Changing a minibinder against a DUF5655 protein

The target is a DUF5655 domain-containing protein from Nocardia, possibly just one domain of it.

Target sequence: MATTLTESVEARCARYIAENRFLGAEVDNHQQILLRAGSIDTIQMPRLLGELVRQELRRRRLATPTIENHETKFLTFVTRPARRDDPRPVHILSKRFKVQAIRTVQGALIPLPGPADTRRSWLEEPIGTTRPDFDTVVCVVLKAAEALPEVDRS

Starting binder, 65 residues: DFERTLKLLIKLRKEVKKAYKKTGSEEDKAAIKFLKRAIKHQKFEYGYFIDEEKVKAIEKEFVEN

Predicted structure:
Amino acid sequence: MATTLTESVEARCARYIAENRFLGAEVDNHQQILLRAGSIDTIQMPRLLGELVRQELRRRRLATPTIENHETKFLTFVTRPARRDDPRPVHILSKRFKVQAIRTVQGALIPLPGPADTRRSWLEEPIGTTRPDFDTVVCVVLKAAEALPEVDRS
Amino acid sequence: DFERTLKLLIKLRKEVKKAYKKTGSEEDKAAIKFLKRAIKHQKFEYGYFIDEEKVKAIEKEFVEN
């Protein structure tokens, strides 16, 4: 229907830059909007853990842009950037066995939801430039992971 | 580097597999399972702009080590 908006990929990318300060967001040759980590960072995890993280962020009233991948059921939380010298590897939050989350590393590309993109959508849309510190989300993830049922206890 | 996260995850999974051969631990087994899911997620995230042949080359590089 003509009244349901069909925003071009270029227009959405421009809004991401102007409204959300996703600096450096670009449209690629496949009509995807890509953002190189730097002006933001992300933490990604399967939905089970991600729903607990989302609940805690909402309880703390920390508006956190959140992307859902419809195929993989991973949630991607968008944060202010980690420190430039952050030493954490891609499995940033784990002493290997407790936490199942990964971070995007410096310079990696982050696909953002776009108008024709059926693969991912905002579970929580960005509001202006509001997003939590990277370390705050790390803390929330670590706490949420402790609340998960442990198989060993059954 | 578009595939940097993917490369790091594949390398990490290989390292955990080596540790699992030594330990047999349930923690290593669970980590391998998670890394499989994370790798699949990264391949899907970049599927439109990552050349399929590049992905296969990355996986072969780490499997052969």
């Amino acid at each position: 229907m003509a009244t349901t908006l069909t925003e071009s990929v270029e227009a959405r990318c421009a809004r991401y830059i102007a409204e959300n300060r996703f600096l450096g967001a670009e449209v690629d040759n496949h009509q995807q909007i890509l953002l190189r980590a730097g002006s933001i960072d992300t933490i990604q995890m399967p939905r089970l853990l991600g729903e607990l993280v989302r609940q805690e962020l909402r309880r703390r009233r920390l508006a956190t842009p959140t992307i859902e991948n419809h195929e993989t059921k991973f949630l991607t939380f968008v944060t202010r950037p980690a420190r430039r010298d952050d030493p954490r590897p891609v499995h940033i939050l784990s002493k290997r066995f407790k936490v199942q989350a990964i971070r995007t590393v410096q310079g990696a590309l982050i696909p953002l939801p776009g108008p024709a993109d059926t693969r991912r959508s905002w579970l929580e849309e960005p509001i202006g430039t509001t997003r939590p510190d990277f370390d705050t989300v790390v803390c929330v993830v670590l706490k949420a992971a402790e609340a998960l049922p442990e198989v060993d206890r059954s | 580097d578009f595939e940097r996260t993917l490369k790091l995850l594949i390398k990490l999974r290989k390292e955990v597999k080596k540790a699992y051969k030594k330990t047999g631990s349930e923690e290593d087994k669970a980590a391998i399972k998670f890394l499989k899911r994370a790798i699949k997620h990264q391949k899907f995230e970049y599927g439109y702009f990552i050349d399929e042949e590049k992905v296969k080359a990355i996986e072969k590089e780490f499997v052969e080590n």

All structures and binding changes described here are computed predictions, not measurements.

Round 1 tries His41→Asn/Tyr48→His, which weakens predicted affinity. In the binder's second helix, His41 hydrogen bonds to the target's Gln44 and Thr72 and rests against Asn69, Thr72 and Phe74. The shorter Asn holds on to only Thr72 and Phe74. In the loop after that helix, His48 gains a hydrogen bond to target Arg119 but gives up Gln32. Either loss could matter, and the start remains the parent sequence.

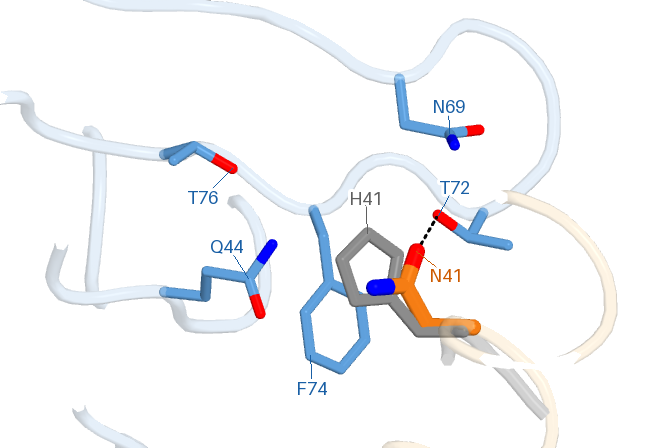
His41→Asn beside target Gln44, Asn69, Thr72 and Phe74, with the old side chain gray, the new one orange and target residues blue. In every panel, a dashed line is a polar contact in that particular model; only those that persist from model to model count as bonds in the text.

With Arg4→His/His41→Met in round 2, the binder is expected to bind far less tightly. Met41 fills much the same site and reaches target Ile102, but both hydrogen bonds disappear, suggesting that this site wants a polar partner. In the first helix, His4 only grazes target Val105, where Arg lay against it. Both changes are dropped.

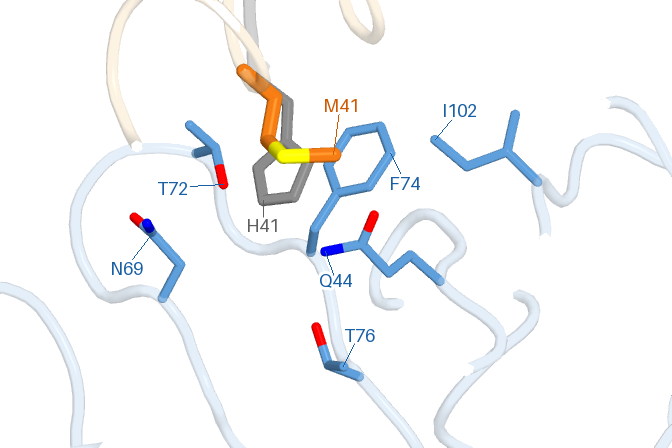
His41→Met among target Gln44, Thr72, Phe74 and Ile102.

Round 3 brings Thr5→Ala/Leu9→Glu, which per the model probably lowers affinity. Thr5 has little contact to lose, but Leu9 sits against the target's Val90 and Ile102, and Glu scarcely engages the target. A charge is plausibly a poor match for that greasy patch, and the parent sequence stands.

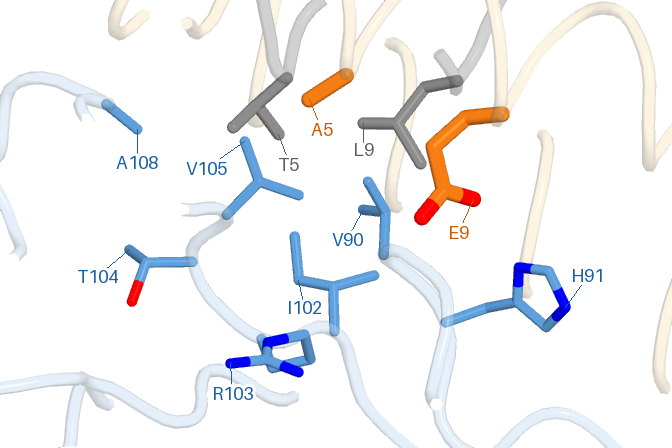
Thr5→Ala/Leu9→Glu near target Val90, His91, Ile102 and Val105.

In round 4, Val16→Tyr/Phe44→Ser is expected to strengthen the complex. Val16, in the first helix, only brushes target Arg96, while the longer Tyr reaches His91 to pack and hydrogen bond. In the second helix, Phe44 lies on a polar patch formed by target Asn69, Glu71, Thr72 and Arg119. Ser instead hydrogen bonds to Asn69 and Glu71, with a backbone bond to Arg119. A small hydroxyl seems to suit that surface, though the credit cannot be divided. Both changes enter the parent sequence.

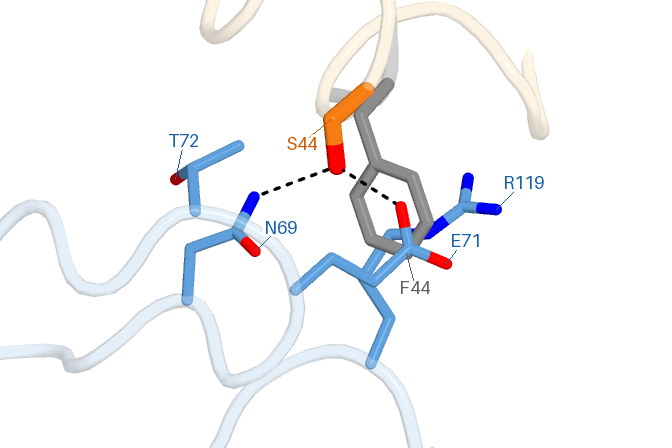
Phe44→Ser beside target Asn69, Glu71, Thr72 and Arg119.

For round 5's Leu8→Ala/Ala30→Leu/Lys33→Val/Glu45→Val variant, predicted affinity falls. Glu45 hydrogen bonds to target Asn69, lies against Pro111 and forms a salt bridge with Arg120. Val keeps only Pro111, which may be the main cost. Ala8 trades target Val105 for His91, Leu30 picks up Phe97, and Val33 loses a faint touch on Ser154. None is kept.

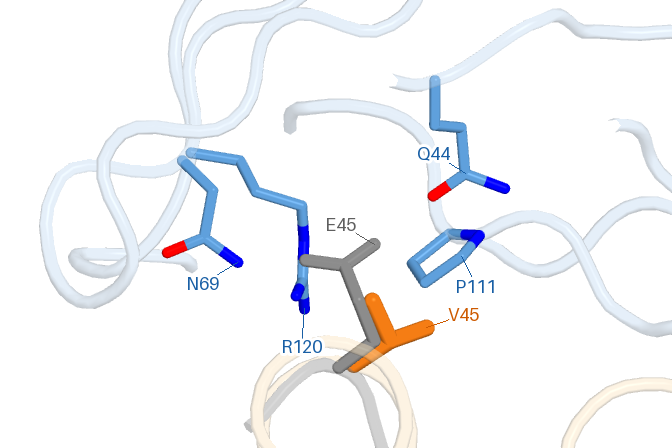
Glu45→Val near target Asn69, Pro111 and Arg120.

Following Ala38→Val/Phe49→His in round 6, the complex shows essentially unchanged predicted binding. Val38 adds target Phe74 to its contact with Ile102. In the loop, His49 exchanges packing on target Gln32 and Leu34 for a hydrogen bond to Asp28. Gains and losses may cancel, and the parent sequence stays.

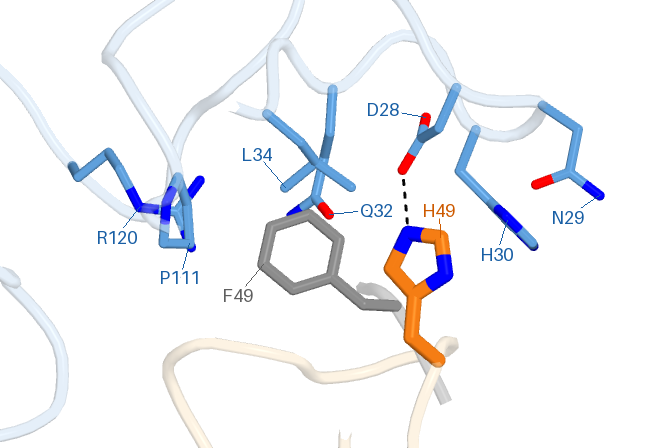
Phe49→His near target Asp28, Gln32 and Leu34.

Round 7 tests Leu12→Tyr/Glu27→Asp, which leaves predicted affinity about as it is. Tyr12 spreads from target His91 onto Pro89 and Val90, while the shorter Asp27 draws back from Phe97. The broader coverage brings no net benefit, so neither change is adopted.

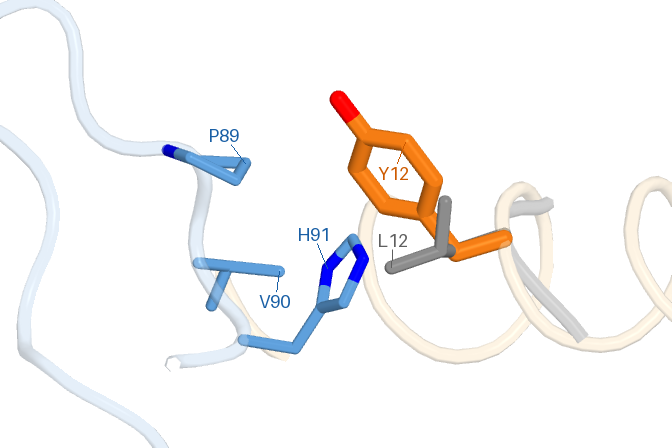
Leu12→Tyr against target Pro89, Val90 and His91.

With Ser44→Tyr/Glu45→Asp in round 8, the binder is expected to bind less tightly. Tyr44 rests on target Glu71 and Thr72 without any of Ser's hydrogen bonds, another hint that a ring suits this spot poorly. Asp45 still bonds to target Asn69 and Arg120, but with one methylene fewer it loses Pro111. The binder's loop also slips off target Gln32 and Leu34. The pair is discarded.

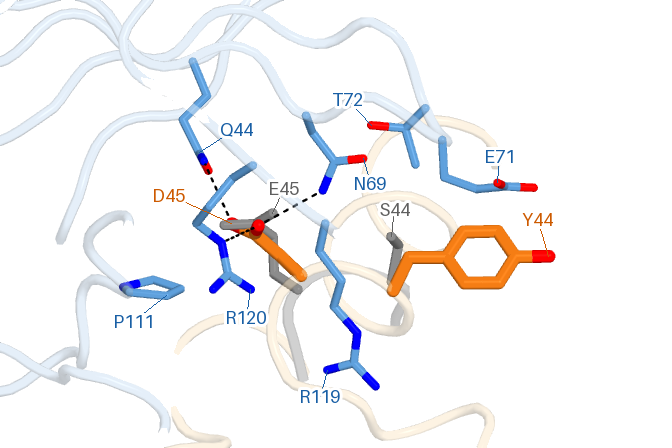
Ser44→Tyr/Glu45→Asp beside target Asn69, Glu71, Thr72, Pro111 and Arg120.

Round 9 makes Arg4→Lys/Tyr46→Phe, which the model suggests boosts affinity. Lys4 does what Arg did, lying on target Val105 and hydrogen bonding to the backbone of Gln106. The visible difference is in the loop, where Tyr46 has no stable contact in the parent sequence and Phe settles onto target Leu109 and Pro111. A plain ring may suit that nonpolar pair, though Tyr did reach it in the starting design. Both changes carry forward.

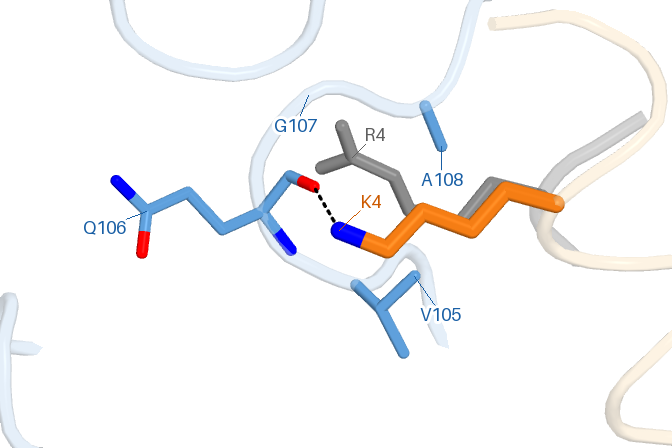
Arg4→Lys beside target Val105 and Gln106.

In round 10, Tyr16→Leu/Ala31→Phe/Phe34→Ser/Glu45→His is expected to weaken the complex greatly. Phe34, in the second helix, covers target Pro46, Val99, Gln100 and Ala101, and little Ser holds none of them. Leu16 loses the contact Tyr now makes with target Val99, and His45 keeps Pro111 but no polar bonds. Phe31 finds target His91 and Phe97, apparently too little compensation. The parent sequence is retained.

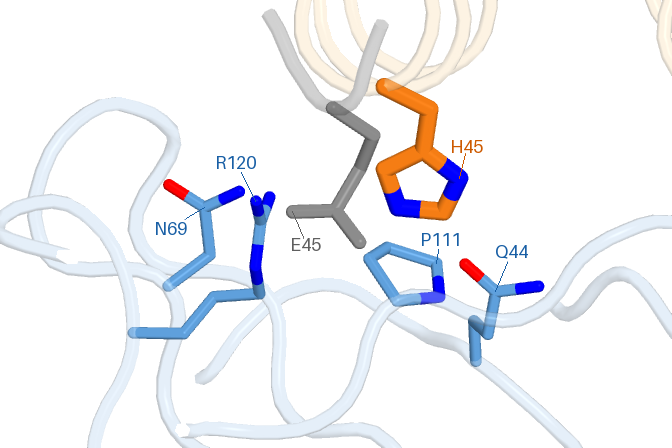
Glu45→His near target Asn69, Pro111 and Arg120.

For the His41→Tyr/Phe49→Pro variant of round 11, predicted affinity falls sharply. The model cannot place this binder with confidence, so there are no new contacts to read. Tyr may be too large for His41's site by target Gln44 and Thr72, and Pro removes a ring that lay on target Asp28, His30 and Leu34. Neither goes forward.

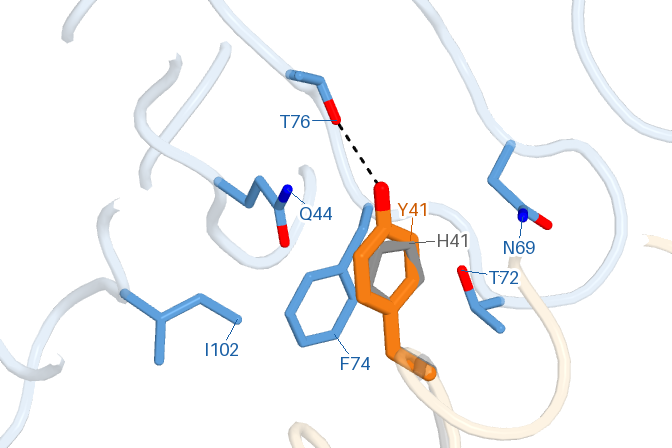
His41→Tyr with target Gln44, Asn69, Thr72 and Phe74.

Following His41→Asn/Gly47→Pro in round 12, modelled binding is about unchanged. This time Asn41 hydrogen bonds to target Gln44, Asn69 and Thr72, and in the loop Pro47 leans on Arg119, which Gly hardly reached. Asn can evidently be accommodated, so round 1's drop may owe something to His48. The parent sequence stays as it is.

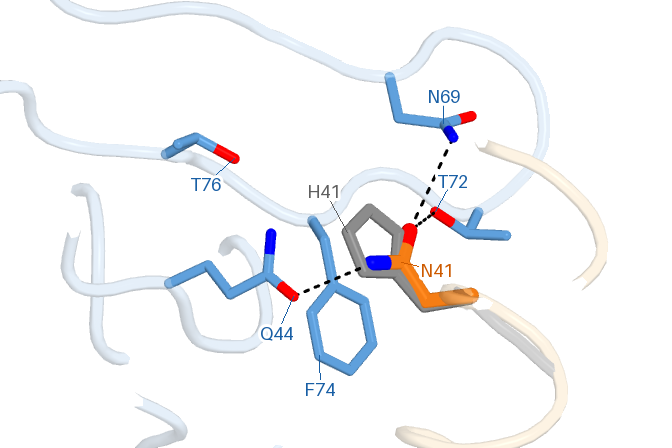
His41→Asn among target Gln44, Asn69, Thr72 and Phe74.

Round 13 pairs Ala30→Lys/Gly47→Pro, leaving predicted affinity much as it was. Lys30 stretches to target Arg153 from a position with no steady contact, though the two carry like charges. Pro47 again meets target Arg119, while the binder's Phe49 loses target Asp28 and Leu34. The trade looks even and is not taken up.

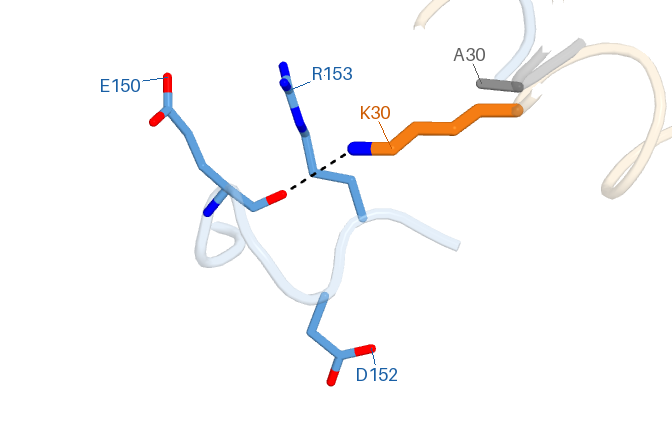
Ala30→Lys near target Glu150, Asp152 and Arg153.

With Glu27→Gln/Ala31→Val/Glu45→Pro/Gly47→Phe in round 14, the binder is expected to bind less tightly. Gln27 and Val31 add packing around target Phe97, but Phe47 finds no lasting partner. Pro45 keeps target Pro111 and makes a backbone bond to Gln32, while giving up Asn69 and Arg120. The binder's neighbouring Ser44 and Phe49 lose contacts too, so a disturbed helix end may outweigh the gains. All four are dropped.

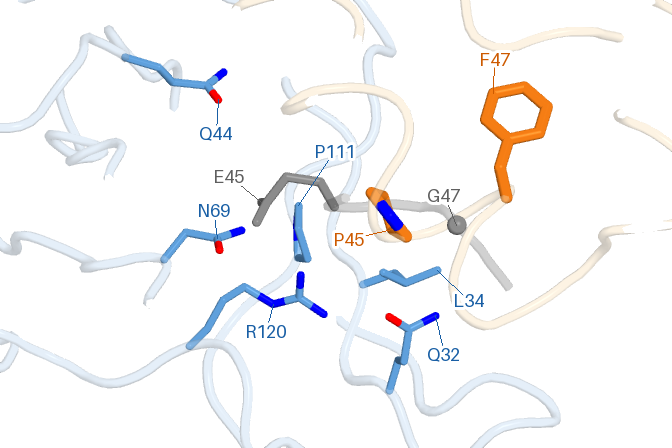
Glu45→Pro/Gly47→Phe near target Gln32, Asn69, Pro111 and Arg120.

Round 15 combines Ala30→Lys/His41→Asn/Gly47→Pro/Phe49→Tyr, which probably boosts affinity, according to the model. Tyr49 stays against target His30 and now hydrogen bonds to Asp28, an acid well suited to a hydroxyl. Asn41 bonds to target Asn69 and Thr72, Pro47 rests on Arg119, and Lys30 only skims Glu150 and Arg153. The binder's Glu45 loses its salt bridge, so that link seems dispensable. Tyr49 is the only change not tried before, but the gain could depend on the combination. All four join the parent sequence.

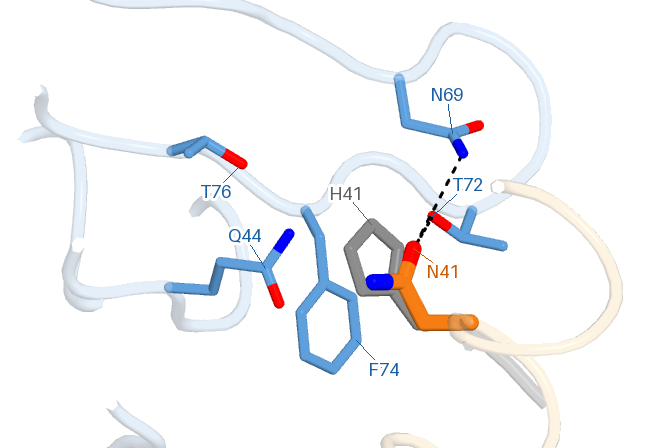
His41→Asn beside target Asn69, Thr72 and Phe74.

In round 16, Glu27→Asp/Arg37→Ala is expected to leave the complex about as strong. Asp27 withdraws from target Lys98. Ala37 keeps target Phe74 but gives up Pro46 and Ser154, including a hydrogen bond to the latter's backbone. Arg's extra reach may count for little, or the return of Glu45's salt bridge to target Arg120 may offset the loss. The parent sequence holds.

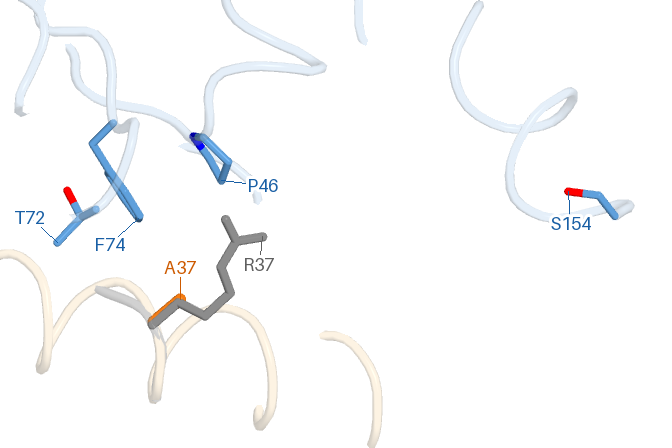
Arg37→Ala near target Pro46, Phe74 and Ser154.

For round 17's Asp1→Tyr/Lys30→Gln/Phe34→Gln/Gln42→Glu variant, predicted affinity falls steeply, and no reliable binding pose emerges. Asp1, Lys30 and Gln42 touch the target only lightly in the parent sequence, whereas Phe34 spans target Pro46, Phe74 and Val99 through Ile102. Swapping that ring for a polar amide is the likeliest cause, in line with round 10, although neither round isolates it. The changes are rejected.

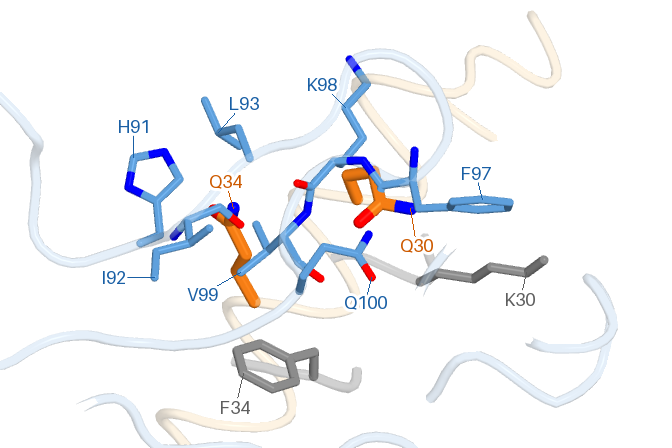
Lys30→Gln/Phe34→Gln, with the variant laid onto the earlier design's pose, near target Phe97, Lys98, Val99 and Gln100.

The best design overall is that of round 15, carrying Arg4→Lys/Val16→Tyr/Ala30→Lys/His41→Asn/Phe44→Ser/Tyr46→Phe/Gly47→Pro/Phe49→Tyr. It is predicted to bind far better than the start, with a confidently modelled interface.

Final sequence: DFEKTLKLLIKLRKEYKKAYKKTGSEEDKKAIKFLKRAIKNQKSEFPYYIDEEKVKAIEKEFVEN

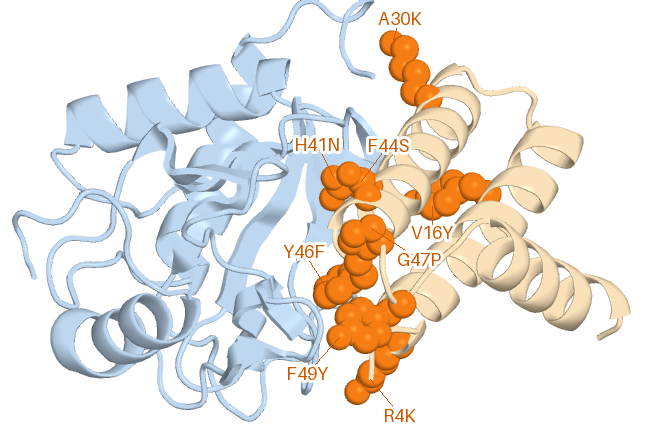
The whole final complex, with the target pale blue, the binder pale orange and side chains that differ from the start as orange spheres.

So what does this target want? Judging from changes that always came in groups, the predictions favor a nonpolar anchor beside a set of polar bonds. The binder's Phe34 is that anchor, covering target Pro46, Phe74 and Val99 to Ile102. In the first helix, Leu8 and Leu9 cover target Val90, Ile102 and Val105, Leu or Tyr at 12 meets His91, and Tyr16 reaches Val99.

At the end of the binder's second helix, the predictions favor Asn or His at 41 and Ser at 44, hydrogen bonding around target Asn69, Glu71 and Thr72. They also favor Glu at 45, the only residue tried there that both bonds to target Asn69 and packs against Pro111. In the binder's loop, the preferred set is Phe46 on target Leu109 and Pro111, Pro47 on Arg119, Tyr48 on His30 and Gln32, and Tyr49 bonding to Asp28.

Binder positions 27, 30 and 37 look more forgiving, and extra packing near target Phe97 brings no net predicted gain in the variants that have it. The predictions argue against a polar residue at binder position 34, a charge at 9, Met or Tyr at 41, an aromatic ring at 44, Pro at 49 and replacing Glu45.